# Nanobody design against an XRE family regulator

The target was a bacterial transcriptional regulator of the XRE family.

Target sequence: MNTRLSVIVGCNIKRHRKKLCLSQEKLAERAGLHRTYIGGVERGERNITLDSLQVIAIALNIAPTKLIMETNNV

Starting nanobody, numbered sequentially along the chain: QVQLVESGGGLVQAGGSLRLSCAASGSSFEPVLAGWYRQAPGKQRELVATISSGGRINYADSVKGRFTISRDNAKNTVYLQMNSLKPEDTAVYYCRHLYWYSDRNYEYWGQGTQVTVSS

Computed backbone of the complex, before any changes:
């Protein structure tokens, strides 16, 4: 596994957000975060805190572990 | 079942202050996220202020520096102190709690309280 965790989390957030047909701004609103925060997180440009990870996961209605797991394993 | 009861709304002159309260009953759990959202006539509901279980606070840009969110966990109550009120703050204010248990979220909203700021 050579992918940075921040990139894995960002990709997972984007994938789950799109399954719910949510914009980045709408997800930020549901997670109680600033409207521009999600974009930076999805691109792997922010060091997300555990608190922010939790509220984003809850806003997506998934367990936080779903955001950490790399989905390309077999 | 969680119930959220808002209080503290009303009519106030521009430049005035109000304090909203949101008391939660039916759960001893701390919400993962609690906060205030508002909806003015003809507009979409928007985030005003939120506080997470970890203590992270976020404000909408339009209220930053004028509004303060706080909580009293012993009373299961979240507060919104609104200072320097403007006519554009006129809206129905809703309390929202978000919980996580049994592998899913649970979202609760209060009934809404009207805030009217006259010029």
């Amino acid at each position: 596994m050579n992918t940075r965790l921040s990139v894995i989390v960002g990709c997972n957030i984007k994938r789950h957000r799109k399954k719910l047909c949510l914009s980045q701004e709408k997800l930020a609103e549901r997670a109680g975060l600033h409207r521009t925060y999600i974009g930076g997180v999805e691109r792997g440009e922010r060091n997300i805190t555990l608190d922010s990870l939790q509220v984003i996961a809850i806003a997506l209605n998934i367990a936080p572990t779903k955001l950490i797991m790399e989905t390309n394993n077999v | 079942q969680v119930q959220l009861v808002e209080s503290g709304g009303g009519l106030v002159q521009a430049g005035g202050s109000l304090r909203l309260s949101c008391a939660a009953s039916g759960s001893s759990f701390e919400p993962v996220l609690a906060g205030w959202y508002r909806q003015a006539p003809g507009k979409q509901r928007e985030l005003v202020a939120t506080i997470s279980s970890g203590g992270r606070i976020n404000y909408a840009d339009s209220v930053k520096g004028r509004f303060t969110i706080s909580r009293d966990n012993a009373k299961n109550t979240v507060y919104l102190q609104m200072n320097s009120l403007k006519p554009e703050d006129t809206a129905v204010y809703y309390c929202r709690h978000l919980y996580w248990y049994s592998d899913r979220n649970y979202e609760y909203w209060g009934q809404g309280t009207q805030v009217t700021v006259s010029s």

Every structure and binding outcome here was computed, and none was measured.

## CDR1, CDR2 and CDR3 contacts

Following swaps of the binder's valine 32 to leucine, leucine 33 to serine and glycine 54 to alanine, predicted binding was greatly reduced. In the starting design, binder Val32 had rested on target Gln54, binder Leu33 had covered target Ala31 and Gly32, and the binder's Gly54 backbone had hydrogen-bonded to target Asp51. The variant could not be placed reliably, so its contacts were unknown, and the start remained the working design.

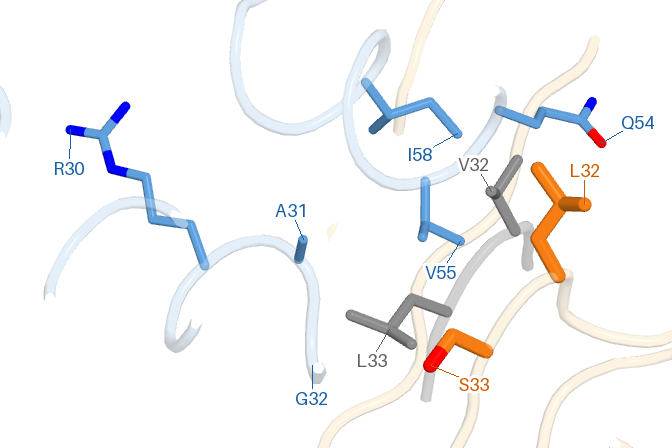
Binder valine 32 to leucine and leucine 33 to serine near target Ala31, Gly32 and Gln54, with old side chains gray, new ones orange and target residues blue. In every panel, a dashed line is a polar contact in that particular model; the discussion ignores those that don't recur across predictions.

With threonine 50 to asparagine and asparagine 105 to phenylalanine, predicted binding went down sharply. Both original residues had hydrogen-bonded to the target's backbone, Thr50 at target Gly32 and Asn105 at target Ile58. Phenylalanine has no side-chain group for such a bond, but no dependable complex emerged to show what was actually lost.

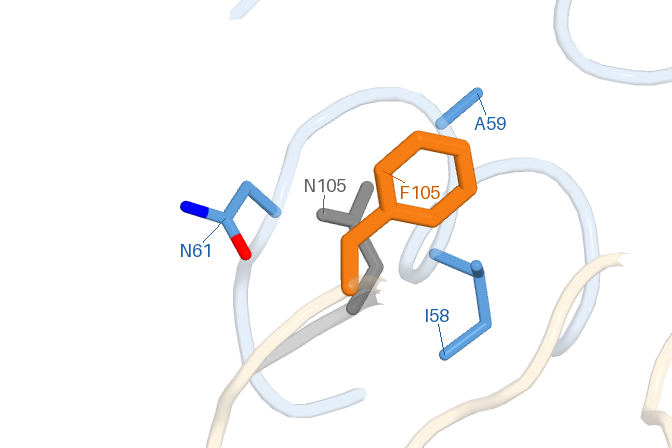
Binder asparagine 105 to phenylalanine, with target Ile58, Ala59 and Asn61.

When arginine 56 to valine and tryptophan 100 to isoleucine were introduced into the working design, modelled binding declined steeply. Binder Arg56 had lain against target Leu33, while binder Trp100 had spanned target Ile58, Asn61, Ile62 and Ala63. The shorter, branched replacements may have covered too little surface, although their placement was uncertain.

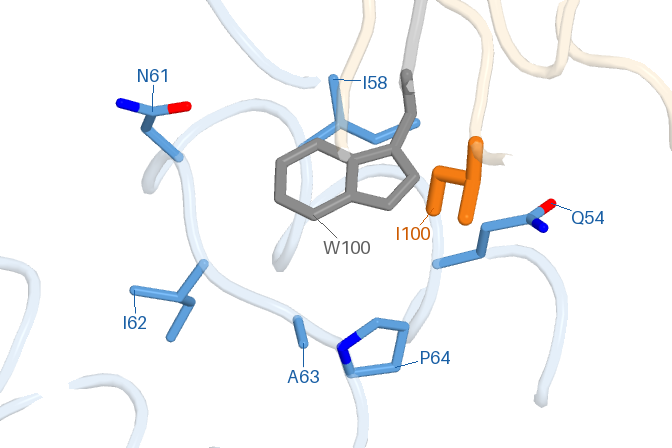
Binder tryptophan 100 to isoleucine, with target Ile58, Asn61, Ile62 and Ala63.

The next design carried asparagine 58 to glutamine and asparagine 105 to histidine. It hurt predicted binding badly. The binder's two asparagines had bonded to the target backbone at Gly32 and Ile58, respectively. Both replacements were polar but held their bonding groups at different distances, and no trustworthy arrangement of the two proteins was found.

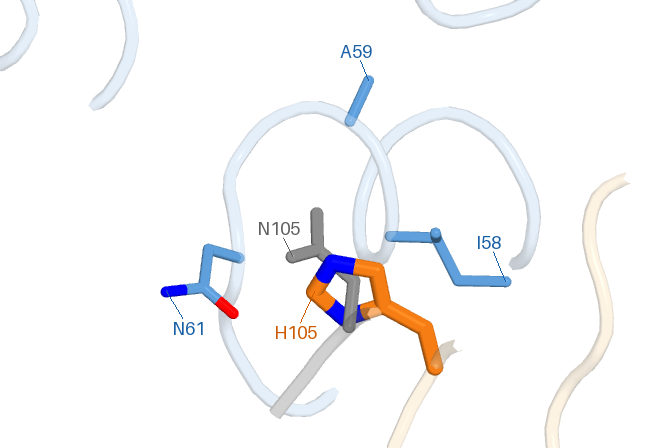
Binder asparagine 105 to histidine, with target Ile58, Ala59 and Asn61.

Following glycine 54 to asparagine and asparagine 58 to aspartate, expected binding was greatly reduced. These swaps altered two CDR2 hydrogen-bonding sites, facing target Asp51 and Gly32, and left the binder's position unresolved. Asparagine allows less backbone freedom than glycine, and aspartate cannot donate a side-chain hydrogen bond, so either could have contributed.

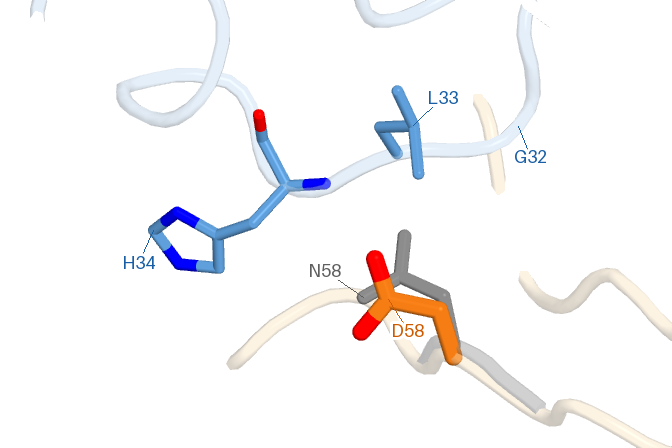
Binder asparagine 58 to aspartate, laid onto the earlier design's pose beside target Gly32, Leu33 and His34.

## CDR2 and the surface around target Leu33 and Val55

With glutamate 30 to arginine and serine 52 to leucine, predicted binding went up, and this became the working design. Binder Ser52 had hydrogen-bonded to target Asp51, whereas leucine lay against both Asp51 and Val55 of the target. Covering that nonpolar valine plausibly outweighed the lost bond. Binder position 30 made no consistent contact in either form, though an effect of its charge reversal could not be excluded.

Elsewhere, binder Leu33 traded target Ala31 for Val55, binder Gln44 bonded to target Lys26, and binder Arg56 reached target Tyr37. Packing was lost between binder Arg96 and target Arg30, and between binder Trp100 and target Asn61.

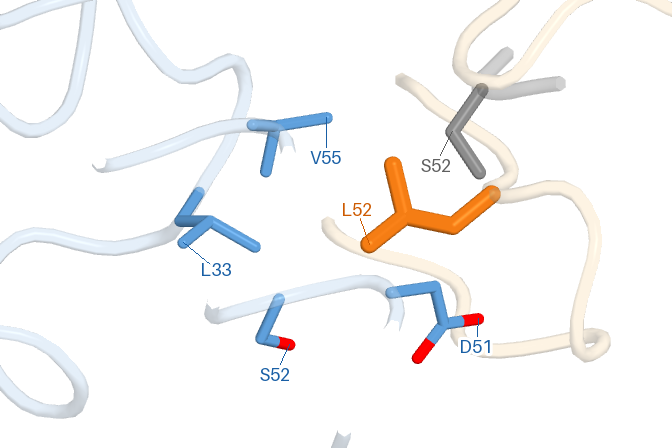
Binder serine 52 to leucine, with target Leu33, Asp51, Ser52 and Val55.

When serine 53 to tyrosine and asparagine 58 to serine were introduced, modelled binding improved, and both swaps were carried forward. Binder position 53 only grazed target Asp51 before and after. Binder Ser58 kept the contact with target Leu33 but gave up asparagine's bond to the target's Gly32 backbone. That bond was evidently dispensable here, but the contacts did not explain the gain.

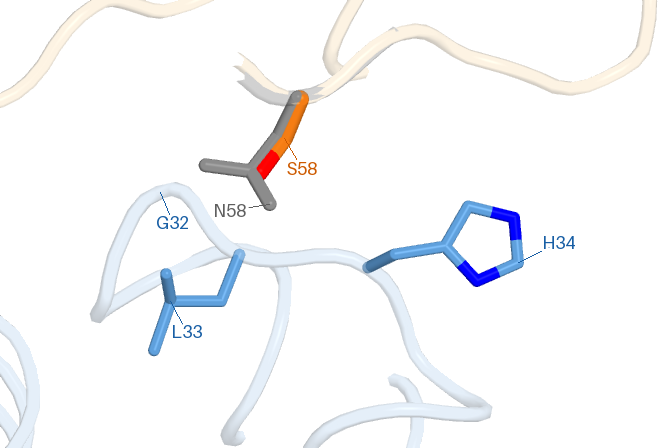
Binder asparagine 58 to serine, with target Gly32, Leu33 and His34.

Another design combined leucine 52 to phenylalanine, tryptophan 100 to histidine and asparagine 105 to phenylalanine. It hurt predicted binding severely. Binder Phe52 added target Leu33 to leucine's contacts, and both CDR3 positions still touched target Ile58. Although binder Asp61 gained contact with target His34, binder Leu33 left target Gly32, binder Ser58 left target Leu33, and binder Gly54 lost its bond to target Asp51. The larger ring at position 52 may have displaced its neighbours.

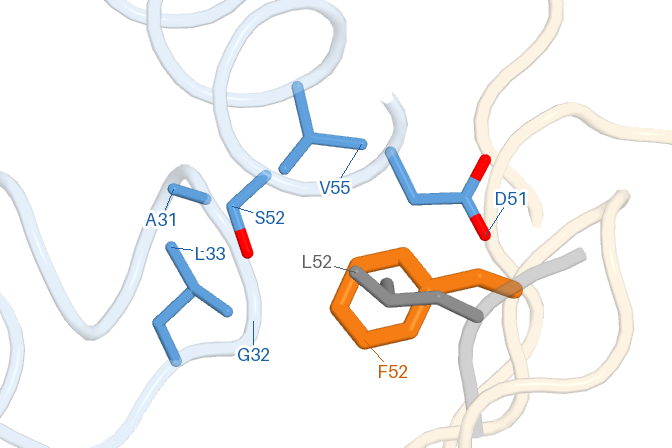
Binder leucine 52 to phenylalanine, with target Gly32, Leu33, Asp51 and Val55.

Following leucine 52 to isoleucine, arginine 56 to serine and leucine 98 to methionine, computed binding was greatly reduced. Binder Ile52 and Met98 kept their predecessors' partners. Binder Ser56 lost arginine's contact with target Tyr37 and its hydrogen bond to target Ser52, and its backbone bonded to target Asp51 in place of binder Gly54. The binder's Ser58 and Asn105 also lost contacts while its Val32 and Trp100 gained some, suggesting a shift across the interface.

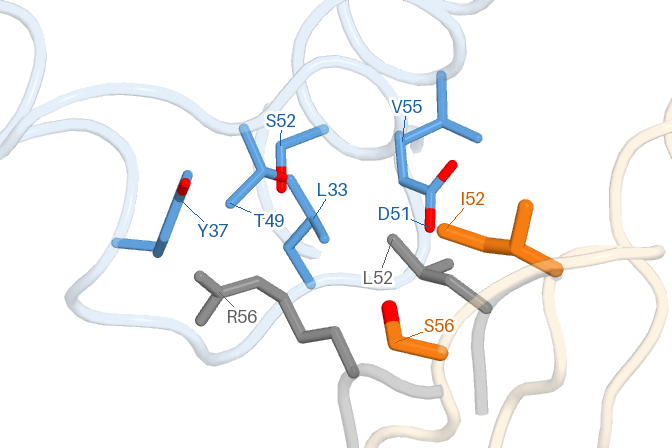
Binder leucine 52 to isoleucine and arginine 56 to serine, with target Tyr37, Asp51, Ser52 and Val55.

With leucine 52 to phenylalanine and tyrosine 59 to phenylalanine, predicted binding went down sharply. Binder position 59 stayed at the fringe of target His34. Binder Phe52 again reached target Leu33, and binder Ser58 again lost its contact with that residue. New hydrogen bonds, from binder Arg56 to target Thr49 and from binder Ser58 to the target's His34 backbone, apparently did not compensate.

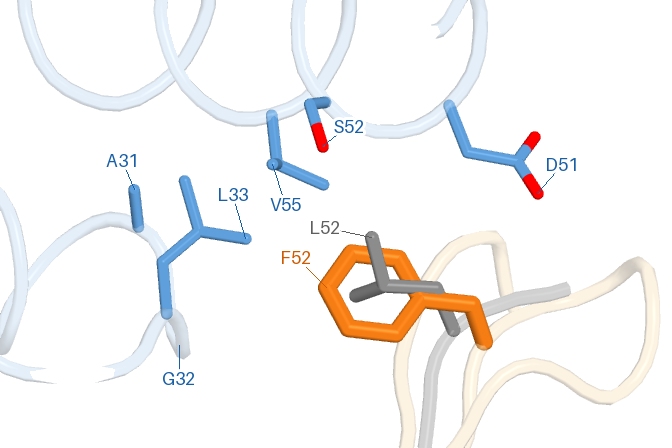
Binder leucine 52 to phenylalanine, with target Ala31, Leu33, Asp51 and Val55.

When valine 32 to tyrosine and threonine 50 to tyrosine were introduced, expected binding declined steeply. The small original side chains had fitted against target Gln54 and Gly32, respectively, with the threonine also bonding to the target's backbone. There may have been too little room for aromatic rings, but the modelled complex was too uncertain to confirm this.

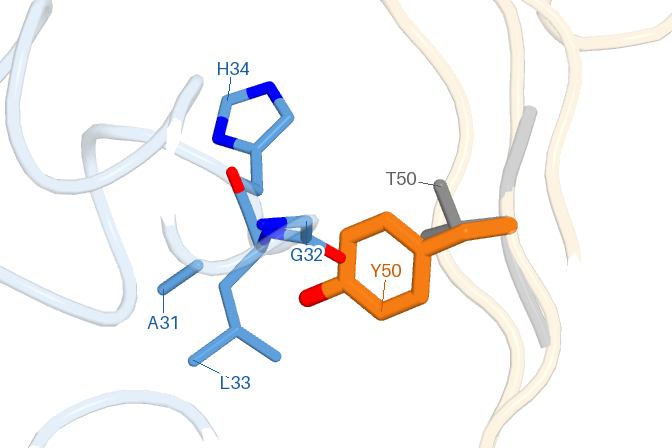
Binder threonine 50 to tyrosine, laid onto the earlier design's pose beside target Ala31, Gly32, Leu33 and His34.

Leucine 52 to phenylalanine was then paired with tyrosine 59 to lysine. The pair hurt predicted binding badly. Binder Lys59, like the tyrosine, only brushed target His34. Binder Phe52 extended to target Leu33, while binder Leu33 lost target Val55 and binder Gly54 lost its bond to target Asp51. Three poor results with different companion swaps pointed toward Phe52 as a liability, although it was never tested alone.

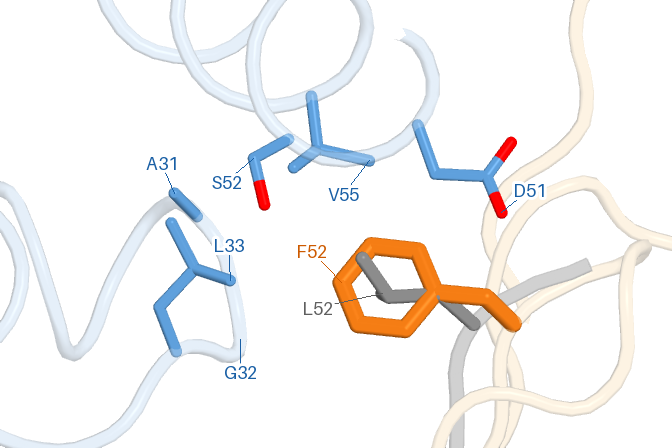
Binder leucine 52 to phenylalanine, with target Leu33, Asp51, Ser52 and Val55.

## Contacts near target Gly32, Asp51 and Ile58

Following arginine 56 to isoleucine and tyrosine 59 to leucine, modelled binding was reduced. Binder Ile56 touched target Thr49 but gave up arginine's contact with target Tyr37 and its hydrogen bond to target Ser52. Binder position 59 remained marginal beside target His34. Placing a nonpolar side chain among the target's hydroxyl groups seemed the likelier cost.

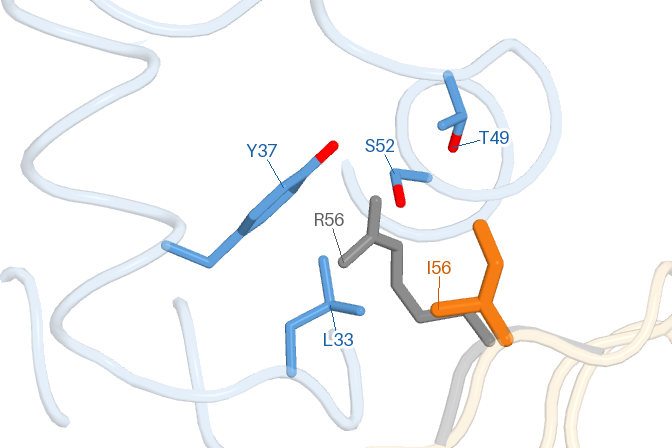
Binder arginine 56 to isoleucine, with target Tyr37, Thr49 and Ser52.

With threonine 50 to lysine and tyrosine 53 to lysine, predicted binding went down a long way. Binder Tyr53 had hardly met target Asp51, whereas binder Thr50 had both touched and hydrogen-bonded to target Gly32. A long, charged side chain would probably be hard to bury in the threonine's place, though the variant had no reliable binding orientation to inspect.

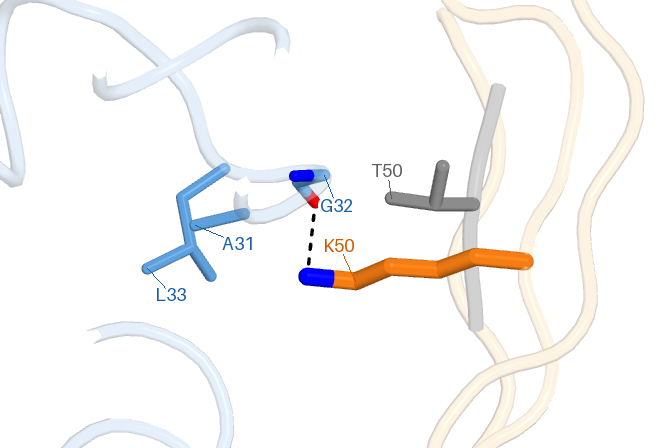
Binder threonine 50 to lysine, with target Ala31, Gly32 and Leu33.

When leucine 52 to methionine and glycine 54 to aspartate were introduced, computed binding declined sharply. Binder Met52 added target Leu33 and Ser52 to leucine's contacts, and binder Trp100 gained target Gln54. Binder Asp54 kept the backbone bond to target Asp51 but brought its own negative charge close to that carboxylate. Repulsion plausibly outweighed the extra contacts.

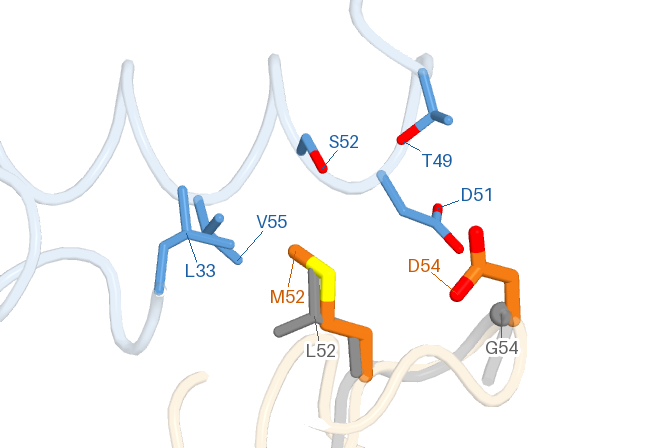
Binder leucine 52 to methionine and glycine 54 to aspartate, with target Leu33, Asp51, Ser52 and Val55.

A further design carried leucine 52 to threonine and aspartate 103 to glycine. It hurt predicted binding. Binder Thr52 hydrogen-bonded to target Asp51, as the original serine had, but both it and binder Leu33 lost touch with target Val55. Binder position 103 had no lasting contact either way. This supported the inference that covering the valine mattered more than the hydrogen bond.

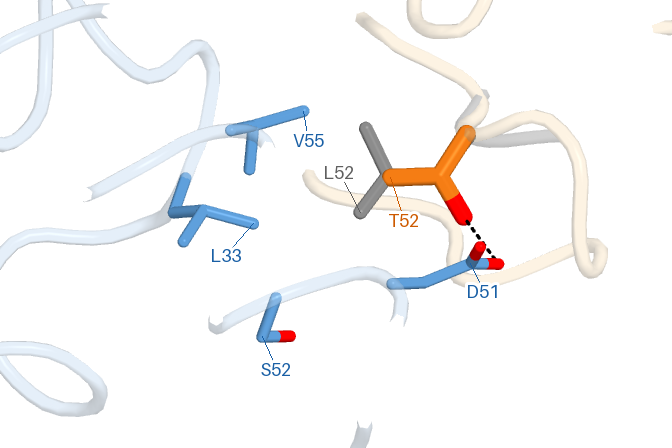
Binder leucine 52 to threonine, with target Leu33, Asp51 and Val55.

Following tyrosine 53 to glutamine and leucine 98 to serine, expected binding was greatly reduced. Binder Tyr53 had been peripheral, but binder Leu98 had made a hydrophobic contact with target Ile58. A small, polar serine would probably cover that isoleucine poorly, although no credible complex was obtained to check.

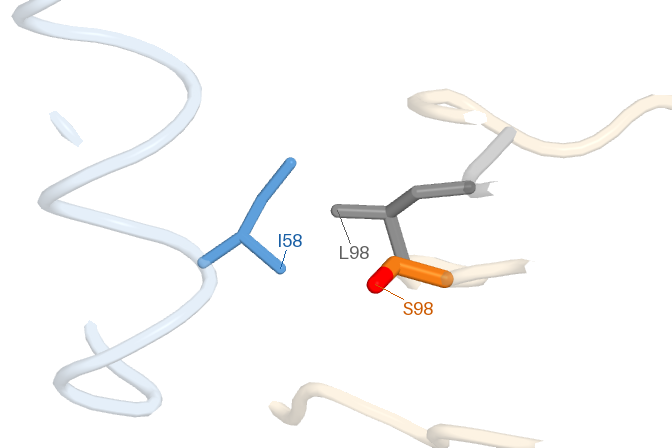
Binder leucine 98 to serine, with target Ile58.

With phenylalanine 29 to tyrosine, arginine 56 to glutamate and asparagine 105 to alanine, predicted binding went up, and all three swaps were kept. Binder Glu56 gave up target Tyr37 but hydrogen-bonded to both Thr49 and Ser52 of the target, whose hydroxyls are natural partners for a carboxylate. Binder Ala105 still touched target Ile58, binder Trp100 gained target Gln54, and binder position 29 remained without a stable contact. Glutamate offered the clearest explanation, but its contribution was not isolated.

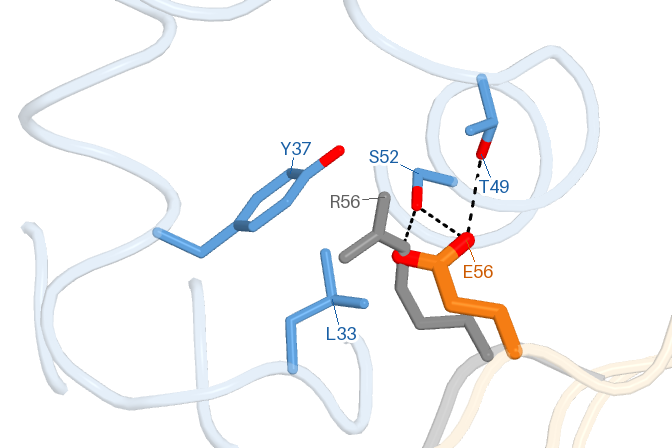
Binder arginine 56 to glutamate, with target Tyr37, Thr49 and Ser52.

## The whole interface

This last working design was the best overall, with a confidently modelled interface and far better predicted binding than the start. Its new residues were Tyr29, Arg30, Leu52, Tyr53, Glu56, Ser58 and Ala105.

Final sequence: QVQLVESGGGLVQAGGSLRLSCAASGSSYRPVLAGWYRQAPGKQRELVATILYGGEISYADSVKGRFTISRDNAKNTVYLQMNSLKPEDTAVYYCRHLYWYSDRAYEYWGQGTQVTVSS

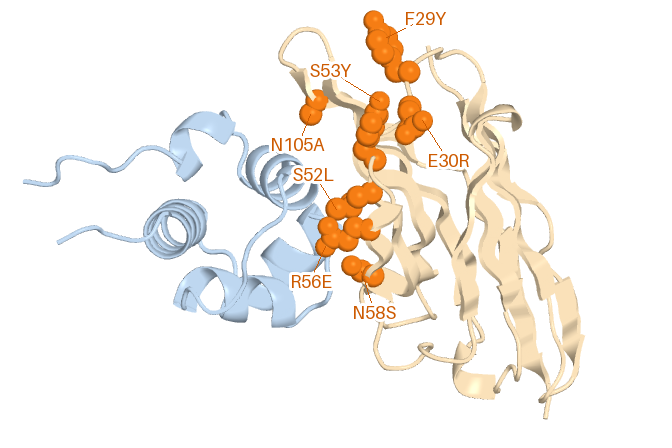
The whole final complex, with the target pale blue, the binder pale orange and side chains that differ from the start as orange spheres.

In the binder's CDR2, the predictions favored a small hydroxyl side chain, Thr50, against the target's Gly32 backbone, and a medium-sized hydrophobe, Leu52, over target Val55. They also favored binder Gly54 bonding through its backbone to target Asp51, a hydrogen-bond acceptor at position 56 for target Thr49 and Ser52, and a compact Ser58 beside target Leu33.

Along the target's helix, the favored design placed nonpolar side chains (binder Val32, Leu33, Leu98, Trp100 and Ala105) over target Gln54, Val55 and Ile58. Binder Tyr37 and Arg96 bonded to the target backbone at Glu29 and Arg30, binder Leu47 covered target Gly32 and Leu33, and binder Asp61 bonded to target His34 and formed a salt bridge with target Arg35. These last four binder positions were never varied.

Because swaps always came in groups, single-position preferences remained inferences. The predictions favored leaving binder Thr50, Gly54, Leu98 and Trp100 alone, avoiding negative charge beside target Asp51, and keeping leucine at position 52 rather than a polar residue or a differently shaped hydrophobe, especially phenylalanine.